The target is a DUF1272 domain-containing protein from Burkholderiales.

Target sequence: MQLSPERNAMLELRPSCEHCAKPLPPHAADARICSYECTFCAACAEQLLQDVCPNCGGGFVPRPIRPARDWKNGNYLGNDPARTEPKYRPVDLAAHAGLVARLRNVPPQER

Starting nanobody, numbered sequentially along the chain: DVQLVESGGGLVQPGGSLRLSCAASESISNFDFMAWYRQGPGEQRELVAVIYKYAGSQYADSVKGRFTISRDNAKNMVYLLMSNLRPEDTAVYYCNRSTRGPWGQGTQVTVSS

Structure prediction before any mutation:
Amino acid sequence: MQLSPERNAMLELRPSCEHCAKPLPPHAADARICSYECTFCAACAEQLLQDVCPNCGGGFVPRPIRPARDWKNGNYLGNDPARTEPKYRPVDLAAHAGLVARLRNVPPQER
Amino acid sequence: DVQLVESGGGLVQPGGSLRLSCAASESISNFDFMAWYRQGPGEQRELVAVIYKYAGSQYADSVKGRFTISRDNAKNMVYLLMSNLRPEDTAVYYCNRSTRGPWGQGTQVTVSS
Repeated sequence: MQLSPERNAMLELRPSCEHCAKPLPPHAADARICSYECTFCAACAEQLLQDVCPNCGGGFVPRPIRPARDWKNGNYLGNDPARTEPKYRPVDLAAHAGLVARLRNVPPQER
Repeated sequence: DVQLVESGGGLVQPGGSLRLSCAASESISNFDFMAWYRQGPGEQRELVAVIYKYAGSQYADSVKGRFTISRDNAKNMVYLLMSNLRPEDTAVYYCNRSTRGPWGQGTQVTVSS
């Protein structure tokens, strides 16, 4: 069993969409994350998952950019690289539609 | 503004086959996914099949094993091959890149004896 507390303490930059496998390098403008760091491309998050995370029911936000250069304090991709191993867990969209229907009239902040 | 035009629907007997076509006005090679939806009489529009740029395809349970989605990037076409059709497959079929539209005219599939 491998444990890495430091990985759990920092935003994990996952290399691809967990639903459709689209590459999402650190500079990608279309990466979206939930509060548990599940990572999807904008097309999947918005159009297929309908802004509902399949793992928690929460919403998505744009993934922040980790800088490619050391602008301050050594906090950049050179010291803290993105993950290289894909996490591919395609969503059962039929099952997800039920969750979406239950949450459709619940604003994200009230979920 | 991509225009999507559905065709290939018709009247068919149970157990029959049809191939639906979705013609795009621009290159589909840049689309992250394309999907077929259907809407039966008095029903909500439902997802039938999705084909992804970087992954395979996904199907609704009710059509799995009977329908096949495919794409031809050179012709800017997406297809839905429907086999072993049943009366409950009767619907207007739509292709789209979005769950919210805009929707085209669709193509009517009617399965009856």

All structures and binding outcomes here are predictions, with no experimental measurements behind them.

## Design 1: Ala55

The first mutation takes the nanobody's alanine 55 to serine. This CDR2 residue rests against the target's Cys20 and Tyr88. Predicted affinity stays about the same, so the starting nanobody remains the working design. Serine keeps the Tyr88 contact and hydrogen bonds to the Cys20 backbone, a gain that may only repay the cost of taking its hydroxyl out of water.

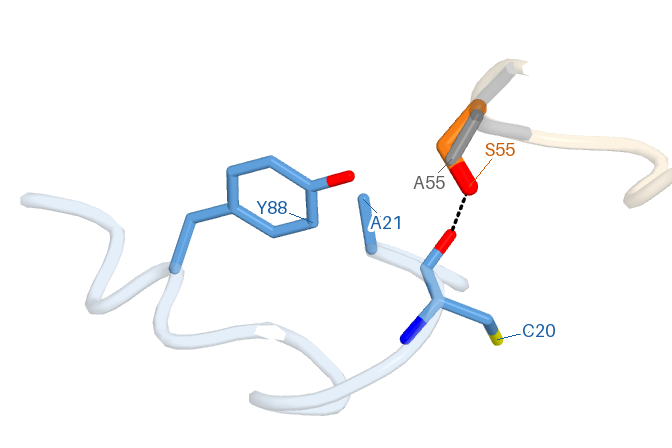
Alanine 55 (gray) to serine (orange), with the target's Cys20, Ala21 and Tyr88 in blue. These views use one predicted model apiece and draw its polar contacts as dashes; the text goes by what most predictions agree on, which may be fewer bonds.

## Design 2: Ser98

In CDR3, serine 98 to tyrosine replaces a residue that hydrogen bonds to Gln47, on a target helix. The modelled interaction is essentially unchanged, and serine stays. Tyrosine lies against Gln47 instead, apparently trading the bond for packing of similar value.

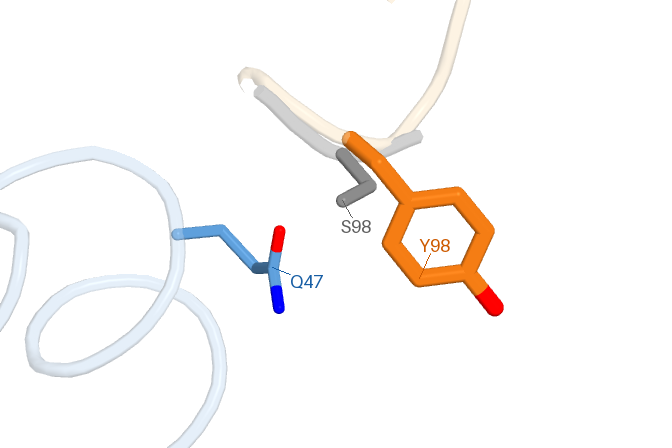
Serine 98 to tyrosine, beside the target's Gln47.

## Design 3: Thr99

Next comes threonine 99 to glycine, at a residue that hydrogen bonds to the backbone of the target's Gln47. Predicted affinity decreases, and the mutation is dropped. Glycine makes no lasting contact, and neighboring Ser98 loses its bond to Gln47. The binder's Arg100 gains a bond to the target's Glu46 backbone, evidently too little to compensate.

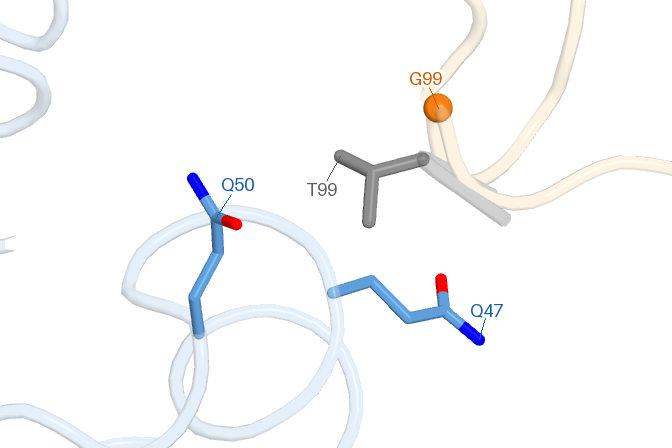
Threonine 99 to glycine, near the target's Gln47 and Gln50.

## Design 4: Tyr52

This design changes tyrosine 52 to arginine in CDR2. The tyrosine hydrogen bonds to the target's His19 and nestles against His19, Cys20 and Leu48. The modelled interaction gets much weaker, so tyrosine stays. No reliable structure of the complex emerges, but a flexible, charged chain is probably a poor substitute for a ring on this partly nonpolar patch.

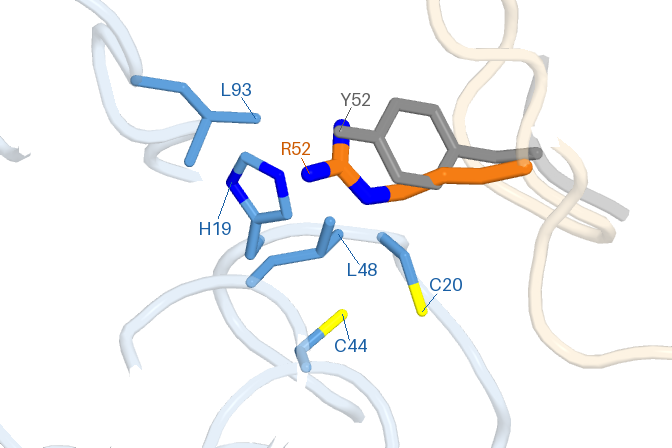
Tyrosine 52 to arginine, overlaid on the earlier pose with the target's His19, Cys20 and Leu48.

## Design 5: Asp32

In CDR1, aspartate 32 to phenylalanine replaces a residue that touches the target's Lys22 and Ala43. It forms a salt bridge with Lys22 but also lies near the target's like-charged Asp30. Predicted affinity decreases sharply, and the design is set aside. Its binding geometry is uncertain; losing the salt bridge and adding bulk likely outweigh any relief from repulsion.

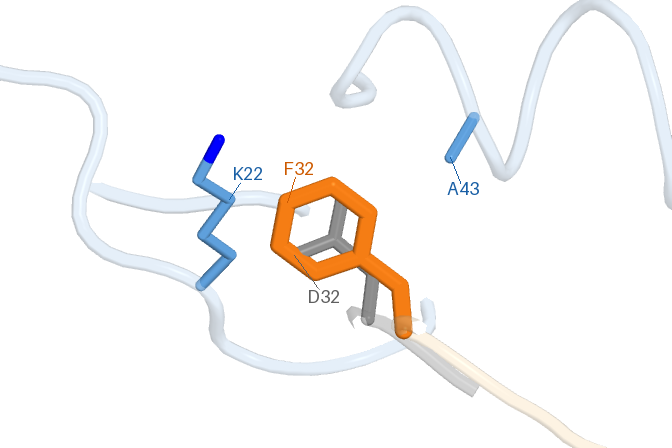
Aspartate 32 to phenylalanine, with the target's Lys22 and Ala43.

## Design 6: Tyr52

Tyrosine 52 to leucine puts a branched, nonpolar side chain where the ring meets the target's His19, Cys20 and Leu48. The result is a far weaker modelled interaction, and tyrosine is retained. The new contacts cannot be assigned with confidence. Leucine lacks both ring and hydroxyl, suggesting that hydrophobicity alone is insufficient here.

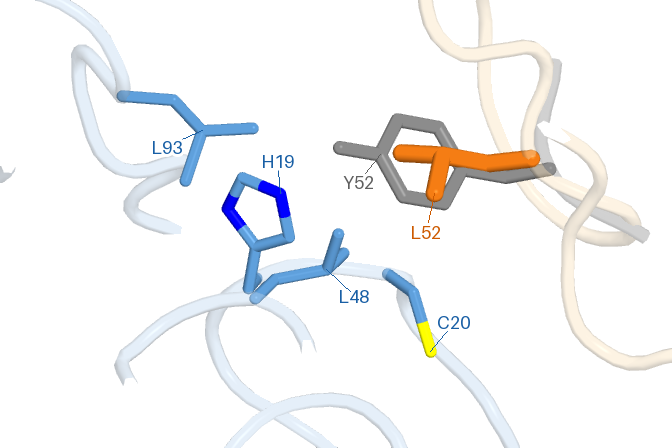
Tyrosine 52 to leucine, among the target's His19, Cys20, Leu48 and Leu93.

## Design 7: Tyr54 and Gln58

Two CDR2 mutations come together: tyrosine 54 to threonine and glutamine 58 to glycine. Tyr54 covers the target's Ala21, Lys22 and Pro23, while Gln58 hydrogen bonds to the target's Val91 backbone and touches Leu93. Predicted affinity decreases greatly, and neither is kept. The nanobody has no dependable placement. Both shorter residues probably give up useful contacts, but their effects cannot be separated.

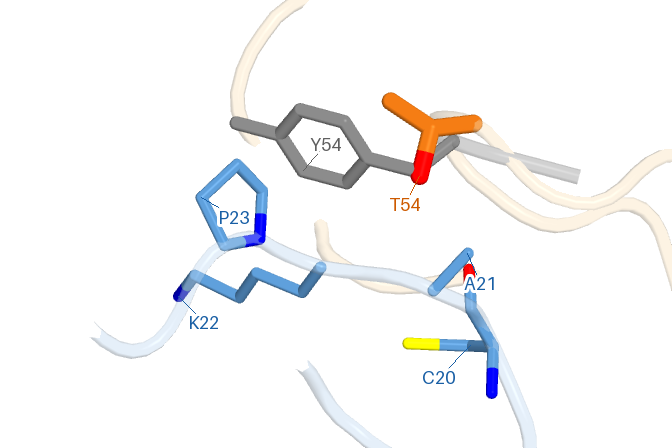
Tyrosine 54 to threonine, overlaid on the earlier pose with the target's Ala21, Lys22 and Pro23.

## Design 8: Ala55

Alanine 55 to glycine removes the methyl group from the residue facing the target's Cys20 and Tyr88. The modelled interaction gets much weaker, leaving alanine in place. Without a trustworthy structure the reason is tentative: glycine may both sacrifice packing and loosen CDR2.

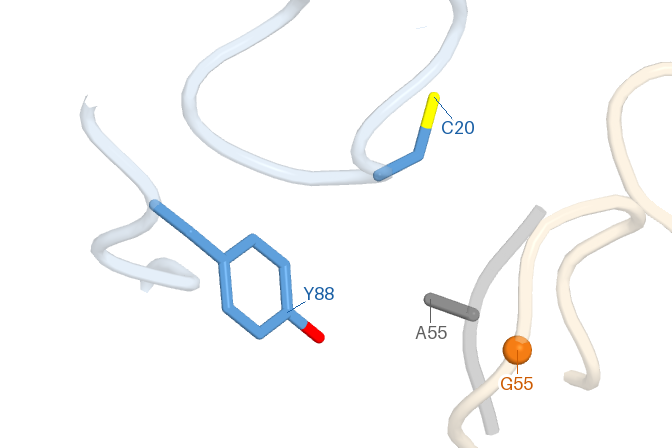
Alanine 55 to glycine, beside the target's Cys20 and Tyr88.

## Design 9: Ala55

At the same contact with the target's Cys20 and Tyr88, the mutation is now alanine 55 to proline. There is a large decrease in predicted affinity, and proline is not adopted. The bound arrangement is unresolved. Proline restricts the backbone and removes its amide hydrogen, which may distort a loop that accommodates alanine and serine.

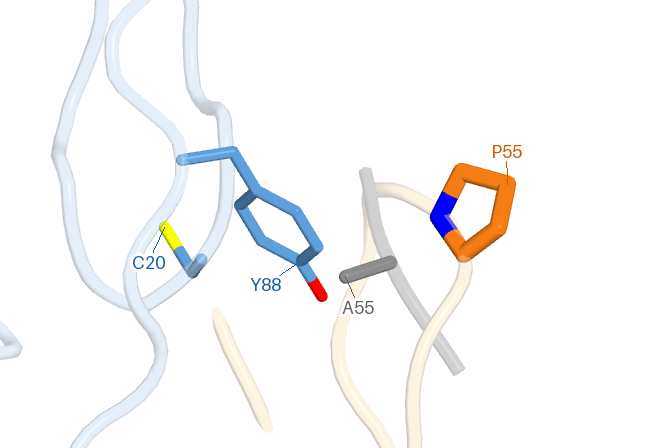
Alanine 55 to proline, beside the target's Cys20 and Tyr88.

## Design 10: Arg100

Arginine 100 to alanine shortens a CDR3 residue that only grazes the target's Glu46 and Gln47. Predicted affinity holds roughly level, and the working design keeps arginine. Alanine has no persistent partner, suggesting that the long side chain contributes little in this version of the loop.

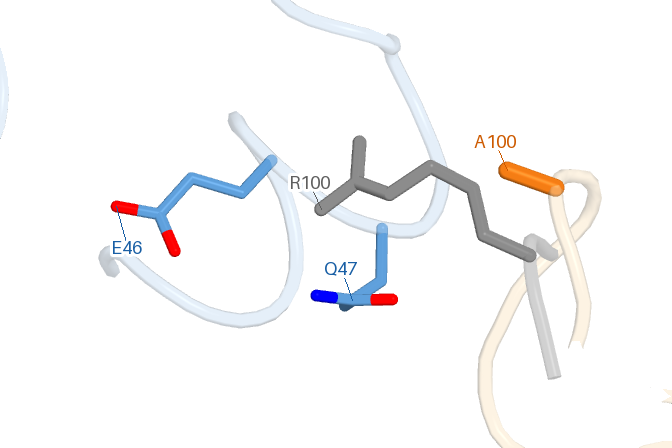
Arginine 100 to alanine, near the target's Glu46 and Gln47.

## Design 11: Ser98 and Thr99

This design pairs serine 98 to aspartate with threonine 99 to valine. Both original residues hydrogen bond to the target's Gln47. The modelled interaction gets stronger, and both mutations enter the working design.

Asp98 rests against Gln47, while Val99 makes a backbone-to-backbone hydrogen bond with it and touches the target's Gln50. Elsewhere, the binder's Arg100 settles against the target's Glu46, and Tyr52 loses contact with the target's Leu48. Valine preserves threonine's branched shape, and CDR3 may now sit more snugly, but neither mutation can be credited alone.

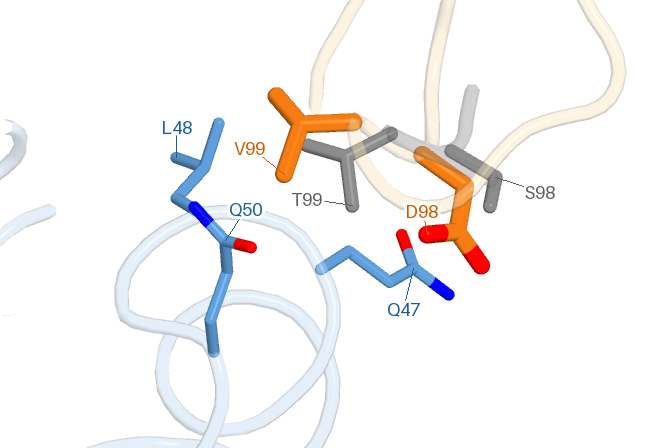
Serine 98 to aspartate and threonine 99 to valine, with the target's Gln47, Leu48 and Gln50.

## Design 12: Arg97

Arginine 97 to asparagine alters a CDR3 residue in glancing contact with the target's Gln47. Predicted affinity decreases, so arginine stays. Asparagine brushes Gln47 just as lightly, but the binder's Arg100 no longer leans on the target's Glu46. Arg97 may therefore act indirectly, by supporting the loop's shape.

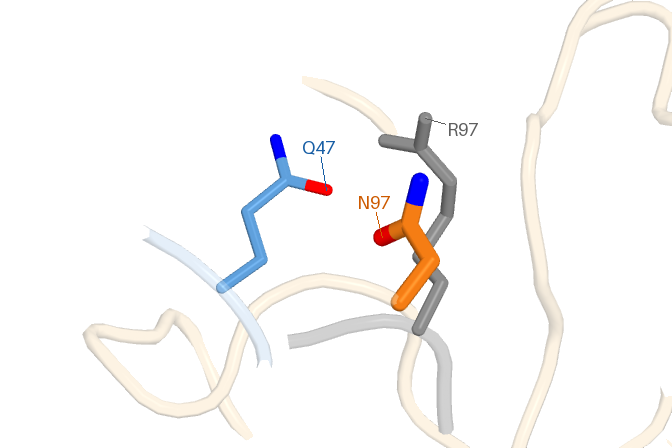
Arginine 97 to asparagine, near the target's Gln47.

## Design 13: Arg97

Arginine 97 to serine places a smaller side chain at that same light contact with the target's Gln47. The modelled interaction gets far weaker, and the mutation is discarded. No convincing complex is obtained. Arginine's direct contacts do not explain so large a loss, though a structural role would fit both substitutions.

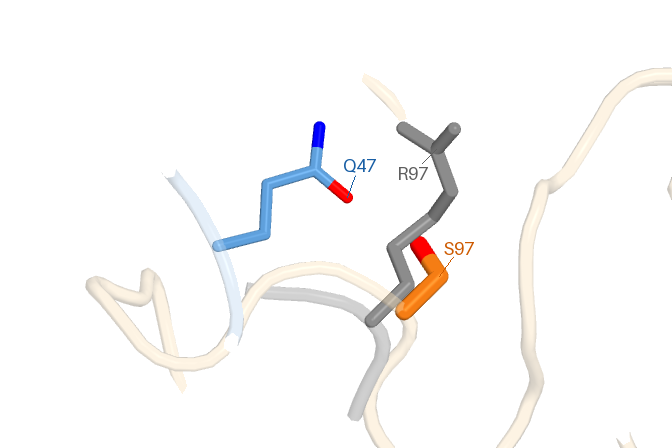
Arginine 97 to serine, overlaid on the earlier pose with the target's Gln47.

## Design 14: Asp32

Aspartate 32 to glutamate adds a methylene group to the residue that touches the target's Ala43 and forms a salt bridge with Lys22. Predicted affinity increases, and Glu32 joins the working design. Glutamate keeps those contacts and lies near the target's negatively charged Asp30, so the contacts alone do not explain the gain. Its extra reach may allow a more relaxed salt bridge.

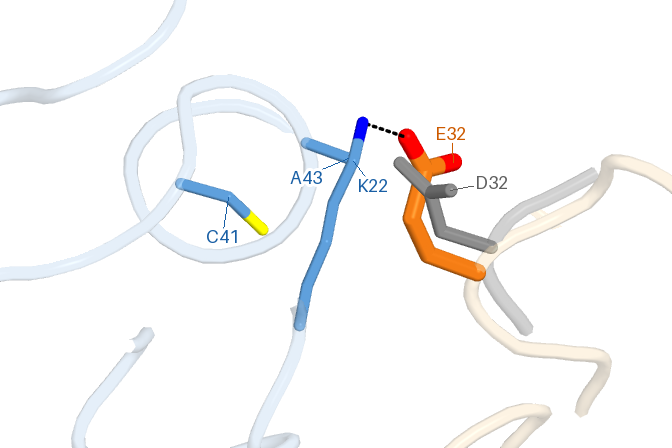
Aspartate 32 to glutamate, with the target's Lys22, Cys41 and Ala43.

## Design 15: Tyr52

Tyrosine 52 to phenylalanine removes just the hydroxyl. In the working design, this tyrosine touches the target's His19 and Cys20 and hydrogen bonds to His19. Predicted affinity decreases steeply, so tyrosine remains.

Phenylalanine still meets both residues and also reaches the target's Leu48, but the hydrogen bond is gone. The binder's Ala55 gains packing and a backbone bond with Cys20, while its Phe33 loses contact with the target's Cys44. Because the ring stays engaged, the missing bond to His19 is the likeliest cause, consistent with the leucine and arginine results.

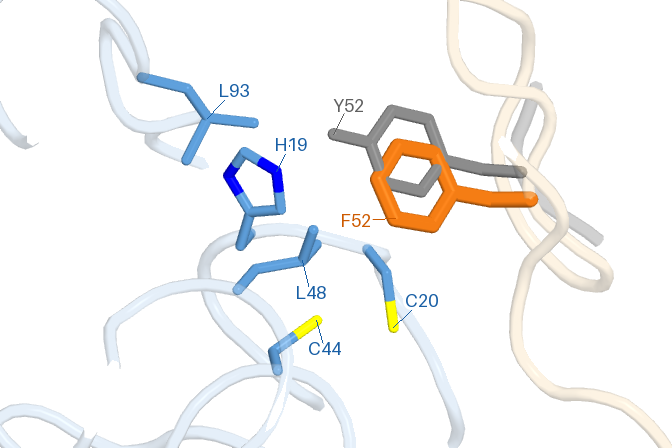
Tyrosine 52 to phenylalanine, among the target's His19, Cys20, Cys44 and Leu48.

## Design 16: Arg100

Arginine 100 to methionine removes the charge from a residue now resting on the target's Glu46. A much weaker modelled interaction follows, and arginine is kept. The variant cannot be placed reliably. Alanine is tolerated here in design 10, so either the positive charge matters more after the intervening mutations or methionine itself fits poorly.

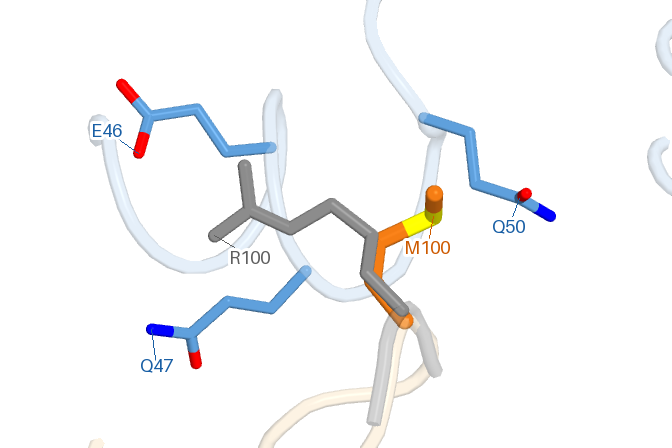
Arginine 100 to methionine, overlaid on the earlier pose with the target's Glu46, Gln47 and Gln50.

## Design 17: Phe33 and Val99

Phenylalanine 33 to tryptophan accompanies valine 99 to isoleucine. Phe33, in CDR1, lies against the target's Ala43, Cys44, Gln47 and Leu48, while Val99 bonds to the Gln47 backbone and touches Gln50. Predicted affinity decreases sharply, and both mutations are dropped. No clear binding arrangement emerges. Either larger side chain could crowd the interface.

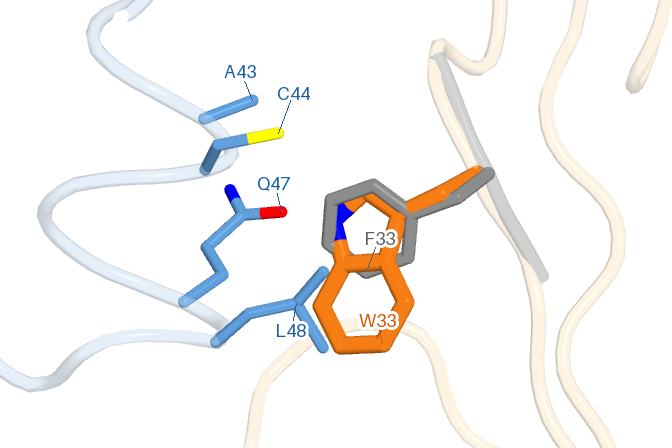
Phenylalanine 33 to tryptophan, overlaid on the earlier pose with the target's Ala43, Cys44, Gln47 and Leu48.

## Design 18: Phe33 and Val99

The same residues, facing the target from Ala43 to Gln50, change differently: phenylalanine 33 to tyrosine and valine 99 to arginine. The modelled interaction gets weaker, leaving the working design unchanged.

Tyr33 hydrogen bonds to the target's Gln47 and still touches it and Leu48, but loses Ala43 and Cys44. Arg99 contacts Gln47 and Gln50, gaining a hydrogen bond to Gln50 while losing the backbone bond to Gln47. The binder's Tyr52 also regains Leu48. The new contacts seem not to repay those lost, although either mutation could be responsible.

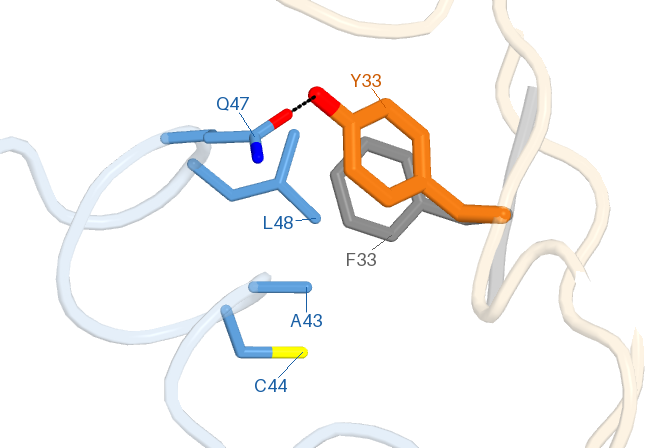
Phenylalanine 33 to tyrosine, with the target's Ala43, Cys44, Gln47 and Leu48.

## Design 19: Asp98

Aspartate 98 to methionine replaces a charged residue lying against the target's Gln47. Predicted affinity increases, and Met98 is carried forward.

Methionine also rests on Gln47. Val99 now packs against Gln47 too, and its backbone-to-backbone bond gives way to a different hydrogen bond with that residue. The binder's Tyr52 regains the target's Leu48, while Phe33 loses the target's Cys44. A flexible, uncharged chain may pack here without the cost of stripping water from a carboxylate. Size alone seems insufficient, since tyrosine brings no gain in the starting loop.

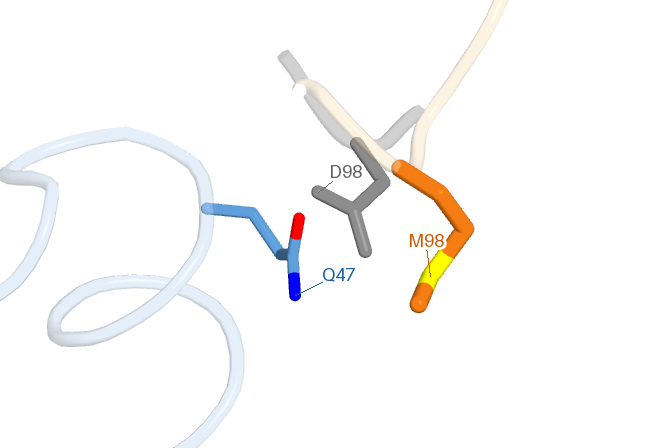
Aspartate 98 to methionine, beside the target's Gln47.

## What the predictions favor

Design 19 is the best overall, with far higher predicted affinity than the start. It carries aspartate 32 to glutamate, serine 98 to methionine and threonine 99 to valine, and its complex is modelled with confidence.

Final sequence: DVQLVESGGGLVQPGGSLRLSCAASESISNFEFMAWYRQGPGEQRELVAVIYKYAGSQYADSVKGRFTISRDNAKNMVYLLMSNLRPEDTAVYYCNRMVRGPWGQGTQVTVSS

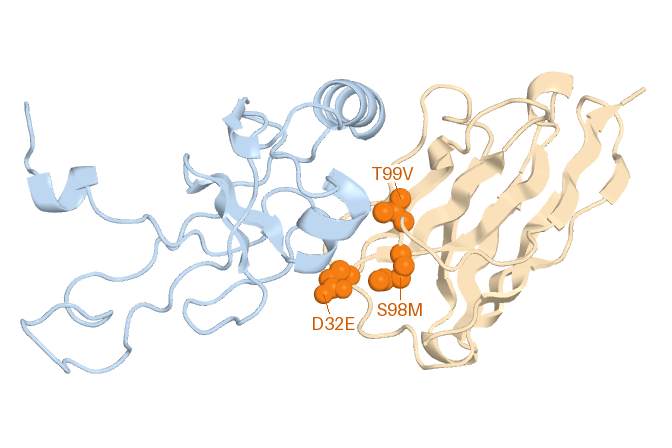
The final complex, with the target in pale blue, the binder in pale orange and the side chains that differ from the start as orange spheres.

In CDR2, the predictions favor tyrosine at 52, offering both a ring and a hydroxyl to the target's His19. Position 55 suits a small side chain, alanine or serine. Tyr54 and Gln58, tested only together, appear worth keeping against the target's loops.

In CDR1, they favor a negative charge at 32 to meet the target's Lys22, preferably glutamate. Phenylalanine at 33 suits the surface around the target's Ala43 and Leu48, though its replacements are tested only alongside changes at 99. In CDR3, they favor methionine at 98 and compact valine at 99 around the target's Gln47. Arginines flank this pair: Arg97 probably supports the loop, and Arg100 forms a salt bridge with the target's Asp51 in the final model.

The predictions argue against replacing Tyr52, putting glycine or proline at 55, phenylalanine at 32, glycine at 99 or methionine at 100, shortening Arg97, or enlarging 33 and 99 together.